Designing a nanobody against an AlpA family protein

The binder covers a surface built around a helix with exposed hydrophobic side chains, flanked by short strands and by loops near both ends of the chain. The target is an AlpA family phage regulatory protein from Alteromonas, and the binder is a 122-residue nanobody. All structures and binding outcomes here are predictions, with no affinity measurements behind them.

Target: MTHIPHLKILRKSEVAETLGISLSGVREKTVHGLLPPFISLGPKKIGYLSHEIQAVISALSVGQGDEEIRKLISELVGKRKQYSEAITQSLFRPVGAEL

Starting design: QVQLQESGGGLVQPGGSLTLSCAASGYTDGILVTGWFRQAPGKENEGVAAISIITGKTTYADSVKGRFTISRDNAKDTVYLRMNSLKPEDTAIYYCASISYRASIGKLTRYWGQGTQVTVSS

The two are predicted to dock like this:
């Protein structure tokens, strides 16, 4: 059974505030694979998945280094396929079915 | 709130092609997946195609695989359904739908438009 995480989208500024770093810091960490890849929300709009950001914060809080964080991010990205498929199937459920 | 507006429906001969458009407006930042379903008279809704904003992956019903293509214009909030090799059984009202995250209530919500008629007949 595929669990869909509690999906919440954070804007770049919210990620910066949560991590206590600058907007350029969020960009740099993302480029170097130390934050999860953002998703495109539209023209010049990006977002981050909150549960993925929280996983990185948890890893940092226990002292995990860059390589452990990159491995964590690889696992988080791999899980996107599973719950994205579940969300897609919810789109096709009969009218009135709960999501 | 998200508003979805379909366009591009019409009358076409068997074997013909049509492209449907779904323009999203309002609070589109939370859209996670957009897709199409259809309803023919006397039948239940049938999911047709979807595209995930999270992964970019496309999904199709078996009845349309190889004939229909869903795509997203990243520069616009617009999703397209290109329908080739149309058959009379494709006749239906086609609805665009999305699953979006609503931050105000912290949950996923389904939205859909008013529909566009596609009629395949000689």
């Amino acid at each position: 059974m595929t669990h869909i995480p509690h999906l919440k989208i954070l804007r770049k500024s919210e990620v910066a505030e949560t991590l206590g770093i600058s907007l350029s810091g969020v960009r740099e960490k993302t480029v170097h694979g130390l934050l999860p890849p953002f998703i495109s929300l539209g023209p010049k709009k990006i977002g981050y998945l909150s549960h993925e950001i929280q996983a990185v914060i948890s890893a940092l809080s226990v002292g995990q280094g860059d390589e452990e964080i990159r491995k964590l991010i690889s696992e988080l990205v791999g899980k996107r396929k599973q719950y994205s498929e579940a969300i897609t199937q919810s789109l096709f459920r009969p009218v009135g079915a709960e999501l | 709130q998200v508003q979805l507006q379909e366009s591009g429906g019409g009358l076409v001969q068997p074997g013909g092609s049509l492209t449907l458009s779904c323009a999203a407006s309002g609070y589109t930042d939370g859209i996670l997946v957009t897709g199409w379903f259809r309803q023919a008279p006397g039948k239940e809704n049938e999911g047709v195609a979807a595209i995930s904003i999270i992964t970019g992956k496309t999904t199709y019903a078996d009845s349309v695989k190889g004939r229909f293509t869903i795509s997203r214009d990243n520069a616009k909030d617009t999703v397209y359904l290109r329908m080739n090799s149309l058959k009379p059984e494709d006749t239906a009202i086609y609805y665009c739908a999305s699953i979006s995250y609503r931050a105000s209530i912290g949950k996923l919500t389904r939205y859909w438009g008013q529909g566009t008629q596609v009629t395949v007949s000689s």

Numbering runs sequentially along each chain, without an antibody scheme. Mutations are always in the binder, and each variant is made from, and compared with, the best design so far.

Q: In CDR3, R110 hydrogen-bonds to the backbone of target S90, L91, R93 and P94. What does R110N do?

A: It is expected to reduce affinity greatly, and no reliable pose emerges. Asparagine is probably too short to reach so many backbone groups.

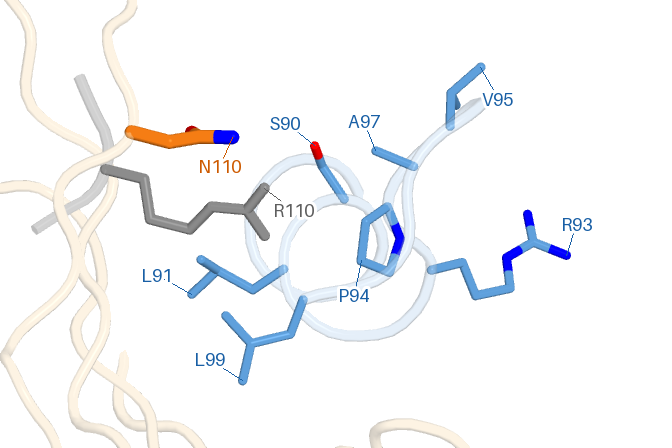
R110N near target S90, L91, R93 and P94, with the old side chain gray, the new one orange and target residues blue. Each close-up shows one of several predicted models, with close polar atoms joined by dashes; some don't hold up in repeat predictions, and the text doesn't count them.

Q: I99 in CDR3 rests against target I87, S90, L91 and L99. How does I99P fare?

A: Affinity is expected to fall, and the binder's placement becomes uncertain. Proline may distort the backbone while covering less hydrophobic surface.

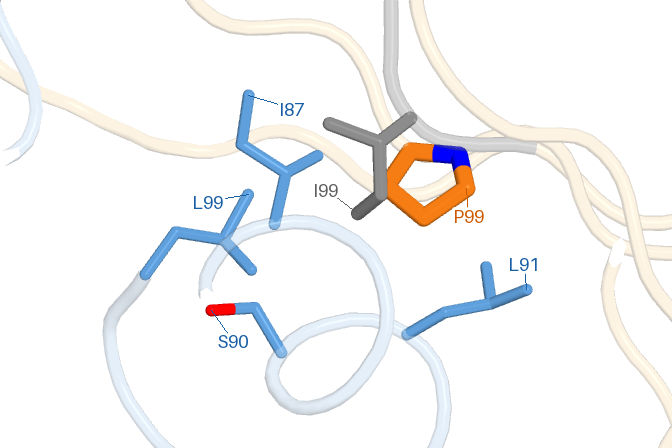
I99P, overlaid on the earlier pose, near target I87, S90, L91 and L99.

Q: G106 in CDR3 grazes target H6. What follows from G106F?

A: This variant is expected to reduce affinity and has no dependable pose. The loop may need glycine's flexibility or lack room for a ring.

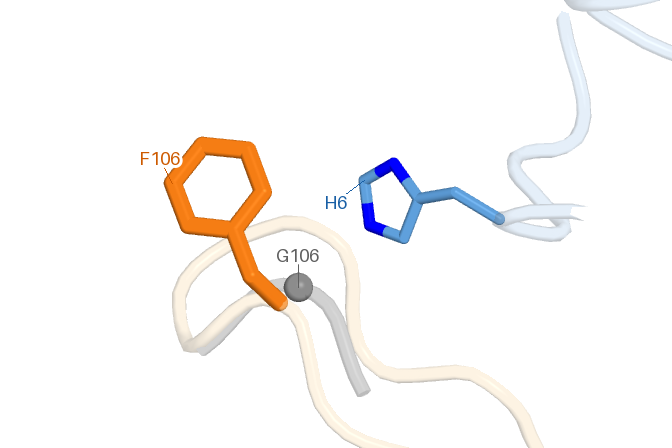
G106F, overlaid on the earlier pose, near target H6.

Q: G35 in CDR1 lightly touches target L91. What about G35W?

A: A large reduction in affinity is expected, with no convincing pose. Tryptophan plausibly takes up space that the target's helix needs.

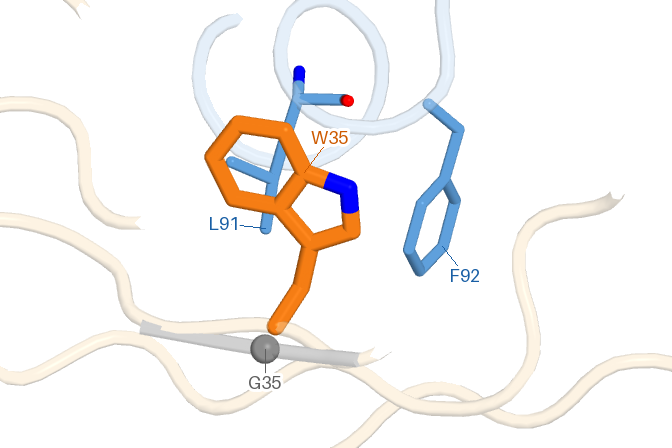
G35W, overlaid on the earlier pose, near target L91 and F92.

Q: In CDR2, T55 leans on target R80, and K57 lies near the like-charged target K81. What does T55Y+K57H do?

A: The pair is expected to reduce affinity, leaving the pose unsettled. Any relief of charge repulsion may be outweighed by fitting in two rings, but their effects cannot be separated.

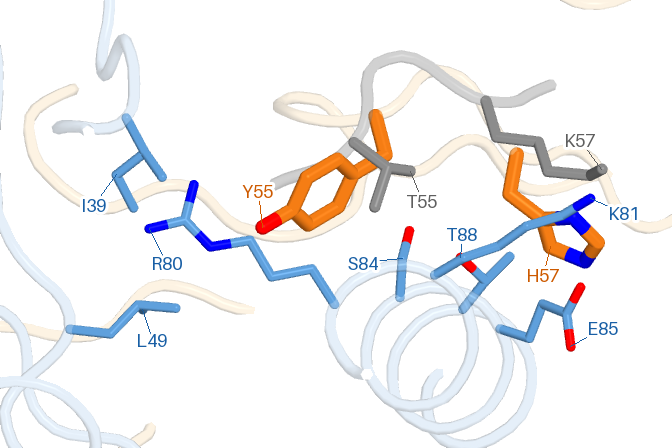
T55Y+K57H near target R80, K81, S84 and E85.

Q: I54 in CDR2 also lies against target R80. How does I54A compare?

A: Lower affinity is expected, and the complex is not modelled with confidence. Alanine probably gives up useful packing along the arginine's hydrocarbon stem.

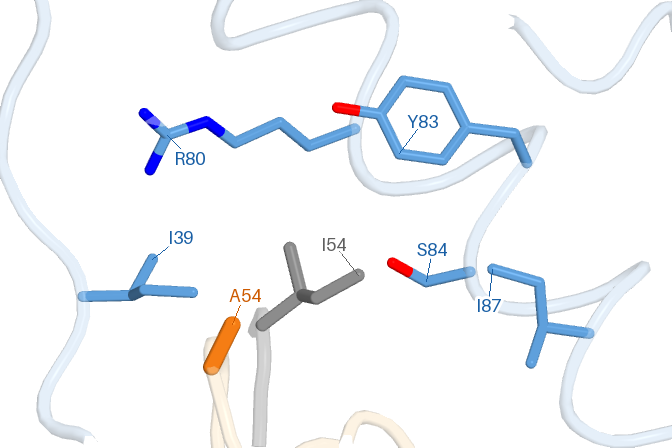
I54A, overlaid on the earlier pose, near target I39, R80 and I87.

Q: G30 in CDR1 brushes target I9. What happens with G30N?

A: It is expected to enhance affinity greatly and becomes the best design so far. N30 packs against I9 and hydrogen-bonds to its backbone, which likely anchors CDR1. Elsewhere, binder R72 bonds to the backbone of target L41, and binder R110 adds packing on target L91 and a bond to the backbone of target A97. Binder V33 loses touch with target T88.

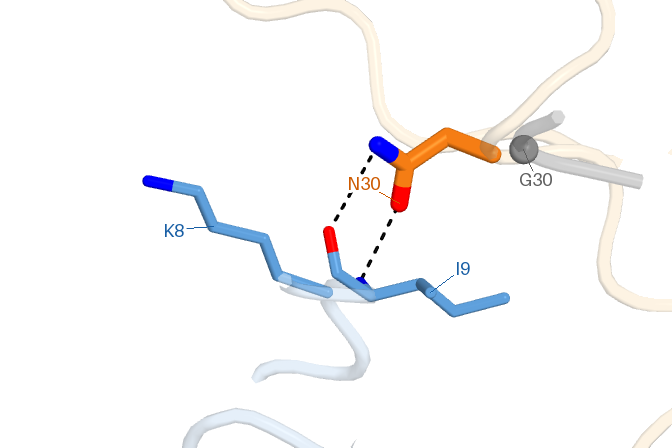
G30N beside target K8 and I9.

Q: R110 now bonds to five target backbone positions and packs against target L91, R93 and L99. What does R110V do?

A: Affinity is expected to drop sharply, and no trustworthy pose results. Valine's side chain cannot form hydrogen bonds. Together with R110N, this suggests that the site needs both length and hydrogen-bond donors.

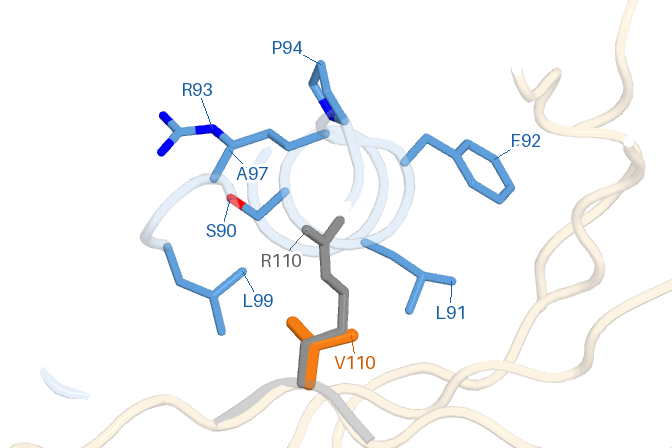
R110V, overlaid on the earlier pose, near target S90, L91, R93, P94 and A97.

Q: N30 touches target I9 and bonds to its backbone. How does N30R fare?

A: It is expected to reduce affinity greatly. R30 finds no lasting contact. Binder D29 loses its salt bridge to target R11, T59 its packing on target T88, and R110 its bond to target A97. Arginine may be too long here, and unwelcome near the target's positive K8 and R11.

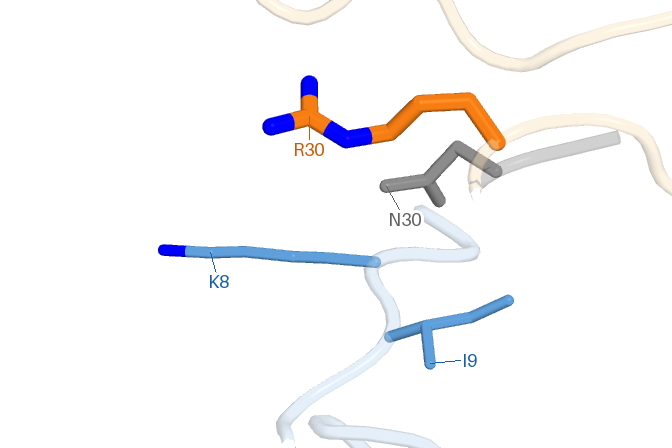
N30R beside target K8 and I9.

Q: In CDR3, I99 contacts target I87, S90, L91 and L99, while L108 contacts target L7. What follows from I99Y+L108F?

A: A steep loss of affinity is expected, with the binder's position unresolved. Two aromatic rings may overcrowd the interface, though neither can be blamed individually.

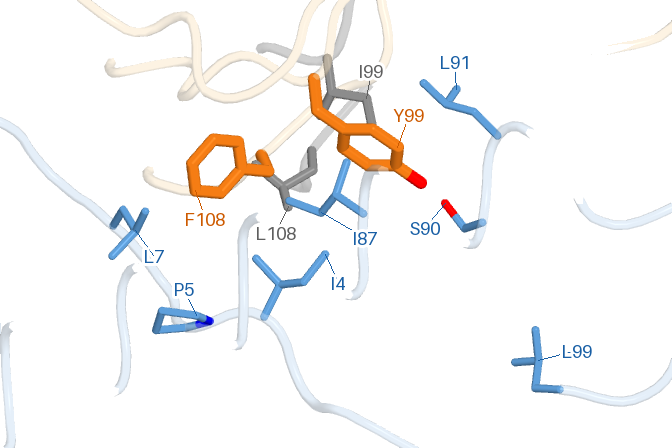
I99Y+L108F near target L7, I87, S90, L91 and L99.

Q: L108 sits against target L7. What does L108E do by itself?

A: This mutation is expected to enhance affinity and is carried forward alongside G30N. E108 hydrogen-bonds to target H6 and the backbone of L7, and packs against H6 and I87. A carboxylate can accept bonds that leucine cannot. That seems to outweigh the loss of binder I99's contact with target L99 and of R110's bonds to target S90 and A97.

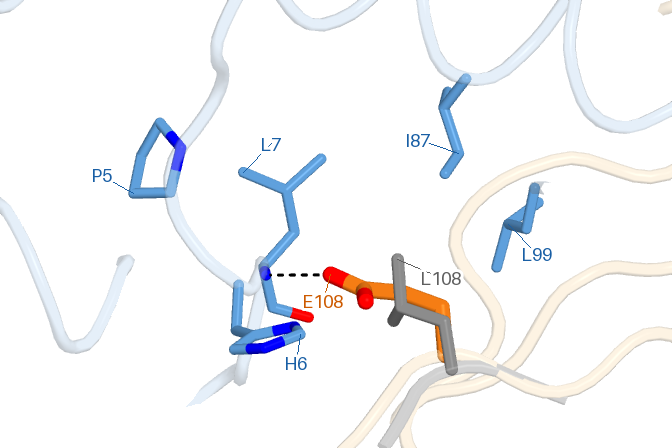
L108E near target H6, L7 and I87.

Q: I99 now touches target I87, S90 and L91, while A103, also in CDR3, has no lasting contact. How does I99L+A103E compare?

A: Enhanced affinity is expected, and both mutations join the best design so far. E103 forms a salt bridge with target K8, while binder L99 touches only target I87. Binder I54 gains target I39 and I87, as binder L32 and E108 lose I87. The charge pairing is a plausible contributor, but neither mutation is tested alone.

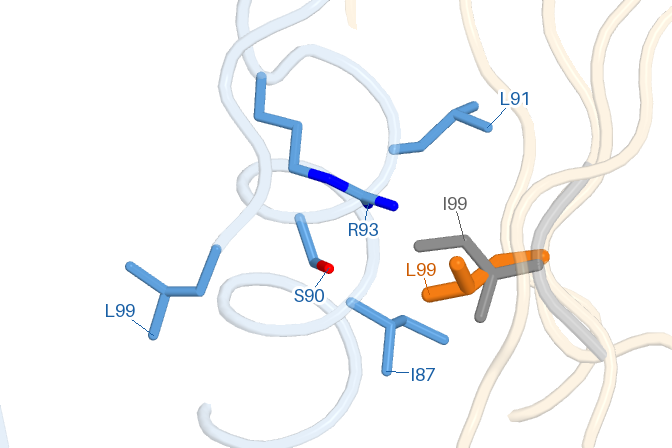
I99L near target I87, S90 and L91.

Q: L32 in CDR1 nestles against target L7 and I9. What happens with L32G?

A: Affinity is expected to fall steeply, and no clear pose remains. Removing the side chain probably uncovers this hydrophobic patch and loosens the loop.

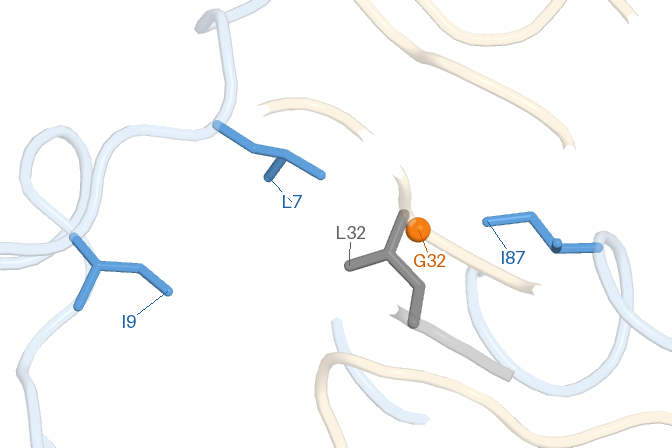
L32G near target L7, I9 and I87.

Q: T34 in CDR1 makes only glancing contact with target L91. What about T34L?

A: It is expected to reduce affinity. L34 likewise only skims L91. Binder K57 gains a salt bridge with target E85, while binder I53 leaves target L41. These shifts do not clearly explain the result.

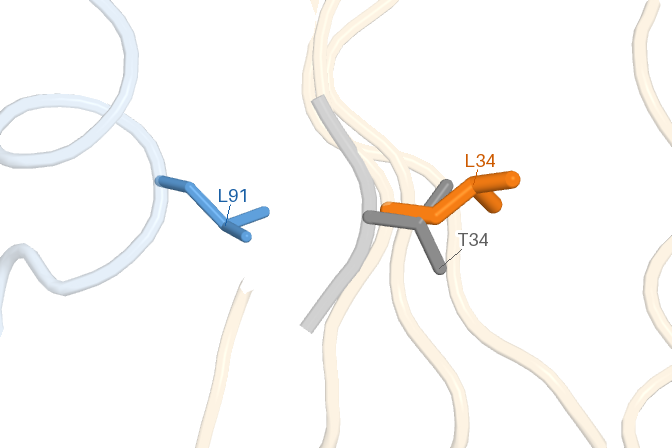
T34L near target L91.

Q: K107 in CDR3 lies against target H6. What does K107S do?

A: Affinity is expected to stay about the same, and K107 is retained. Serine still touches H6, so lysine's length and charge appear to matter little.

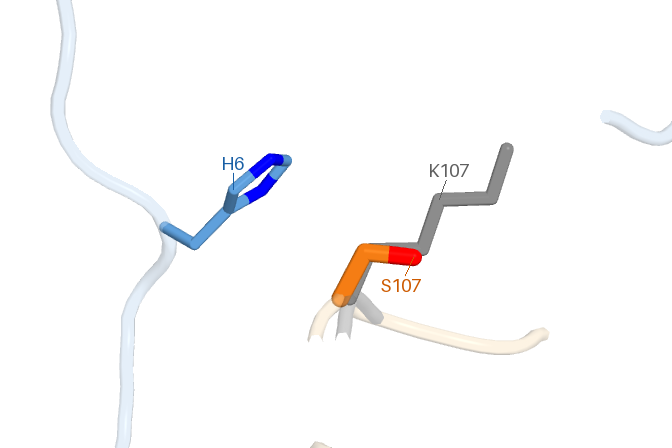
K107S beside target H6.

Q: G35 sits at the edge of target L91. How does G35A fare?

A: Reduced affinity is expected. A35 packs against target L91 and F92, but binder I54 loses target I87 and binder T59 loses target T88. R110 trades its backbone bond to target L91 for one to S90. Even a methyl group may nudge the helix out of place, consistent with G35W.

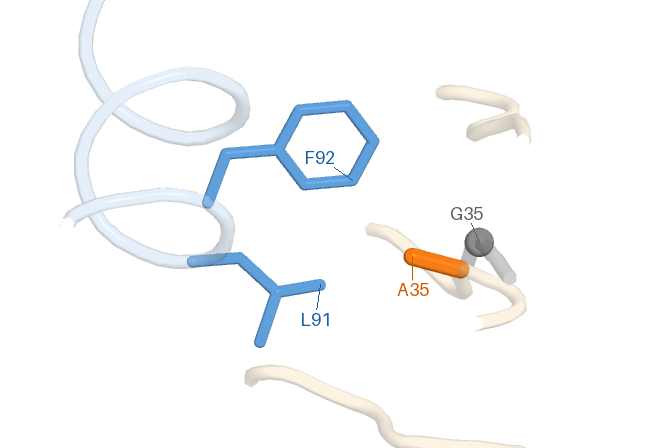
G35A beside target L91 and F92.

The best design overall carries G30N+I99L+A103E+L108E. It is expected to enhance affinity greatly over the start, and its interface is modelled with confidence.

Final design: QVQLQESGGGLVQPGGSLTLSCAASGYTDNILVTGWFRQAPGKENEGVAAISIITGKTTYADSVKGRFTISRDNAKDTVYLRMNSLKPEDTAIYYCASLSYRESIGKETRYWGQGTQVTVSS

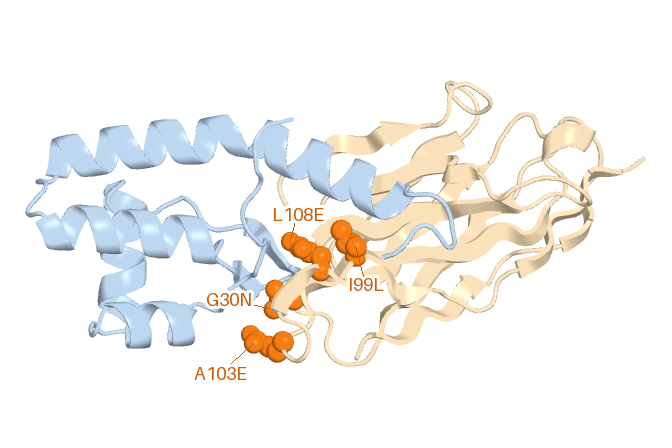
The final complex, with the target pale blue, the binder pale orange and side chains that differ from the start as orange spheres.

What does this target want from a binder? Along its helix, the predictions favor aliphatic packing: binder I54 against target R80 and I87, binder V33 against I87 and L91, and leucine or isoleucine at binder position 99. They favor glycine at binder position 35, beside target L91. Where the helix ends, they favor binder R110, long enough to bond to the backbone of target L91, R93 and P94.

Near the target's N-terminus, they favor hydrophobic binder L32 over L7 and I9, surrounded by polar partners: N30 for the I9 backbone and E108 for the L7 backbone. Acidic binder residues complement the positive charges nearby, with D29 meeting target R11 and K45, and E103 meeting target K8, although neither is tested in isolation. Binder position 107 tolerates lysine or serine.

The predictions argue against shortening binder L32, I54 or R110, and against arginine at 30, leucine at 34, any added bulk at 35, proline at 99 and phenylalanine at 106. They also disfavor the paired ring substitutions at 55 and 57, and at 99 and 108.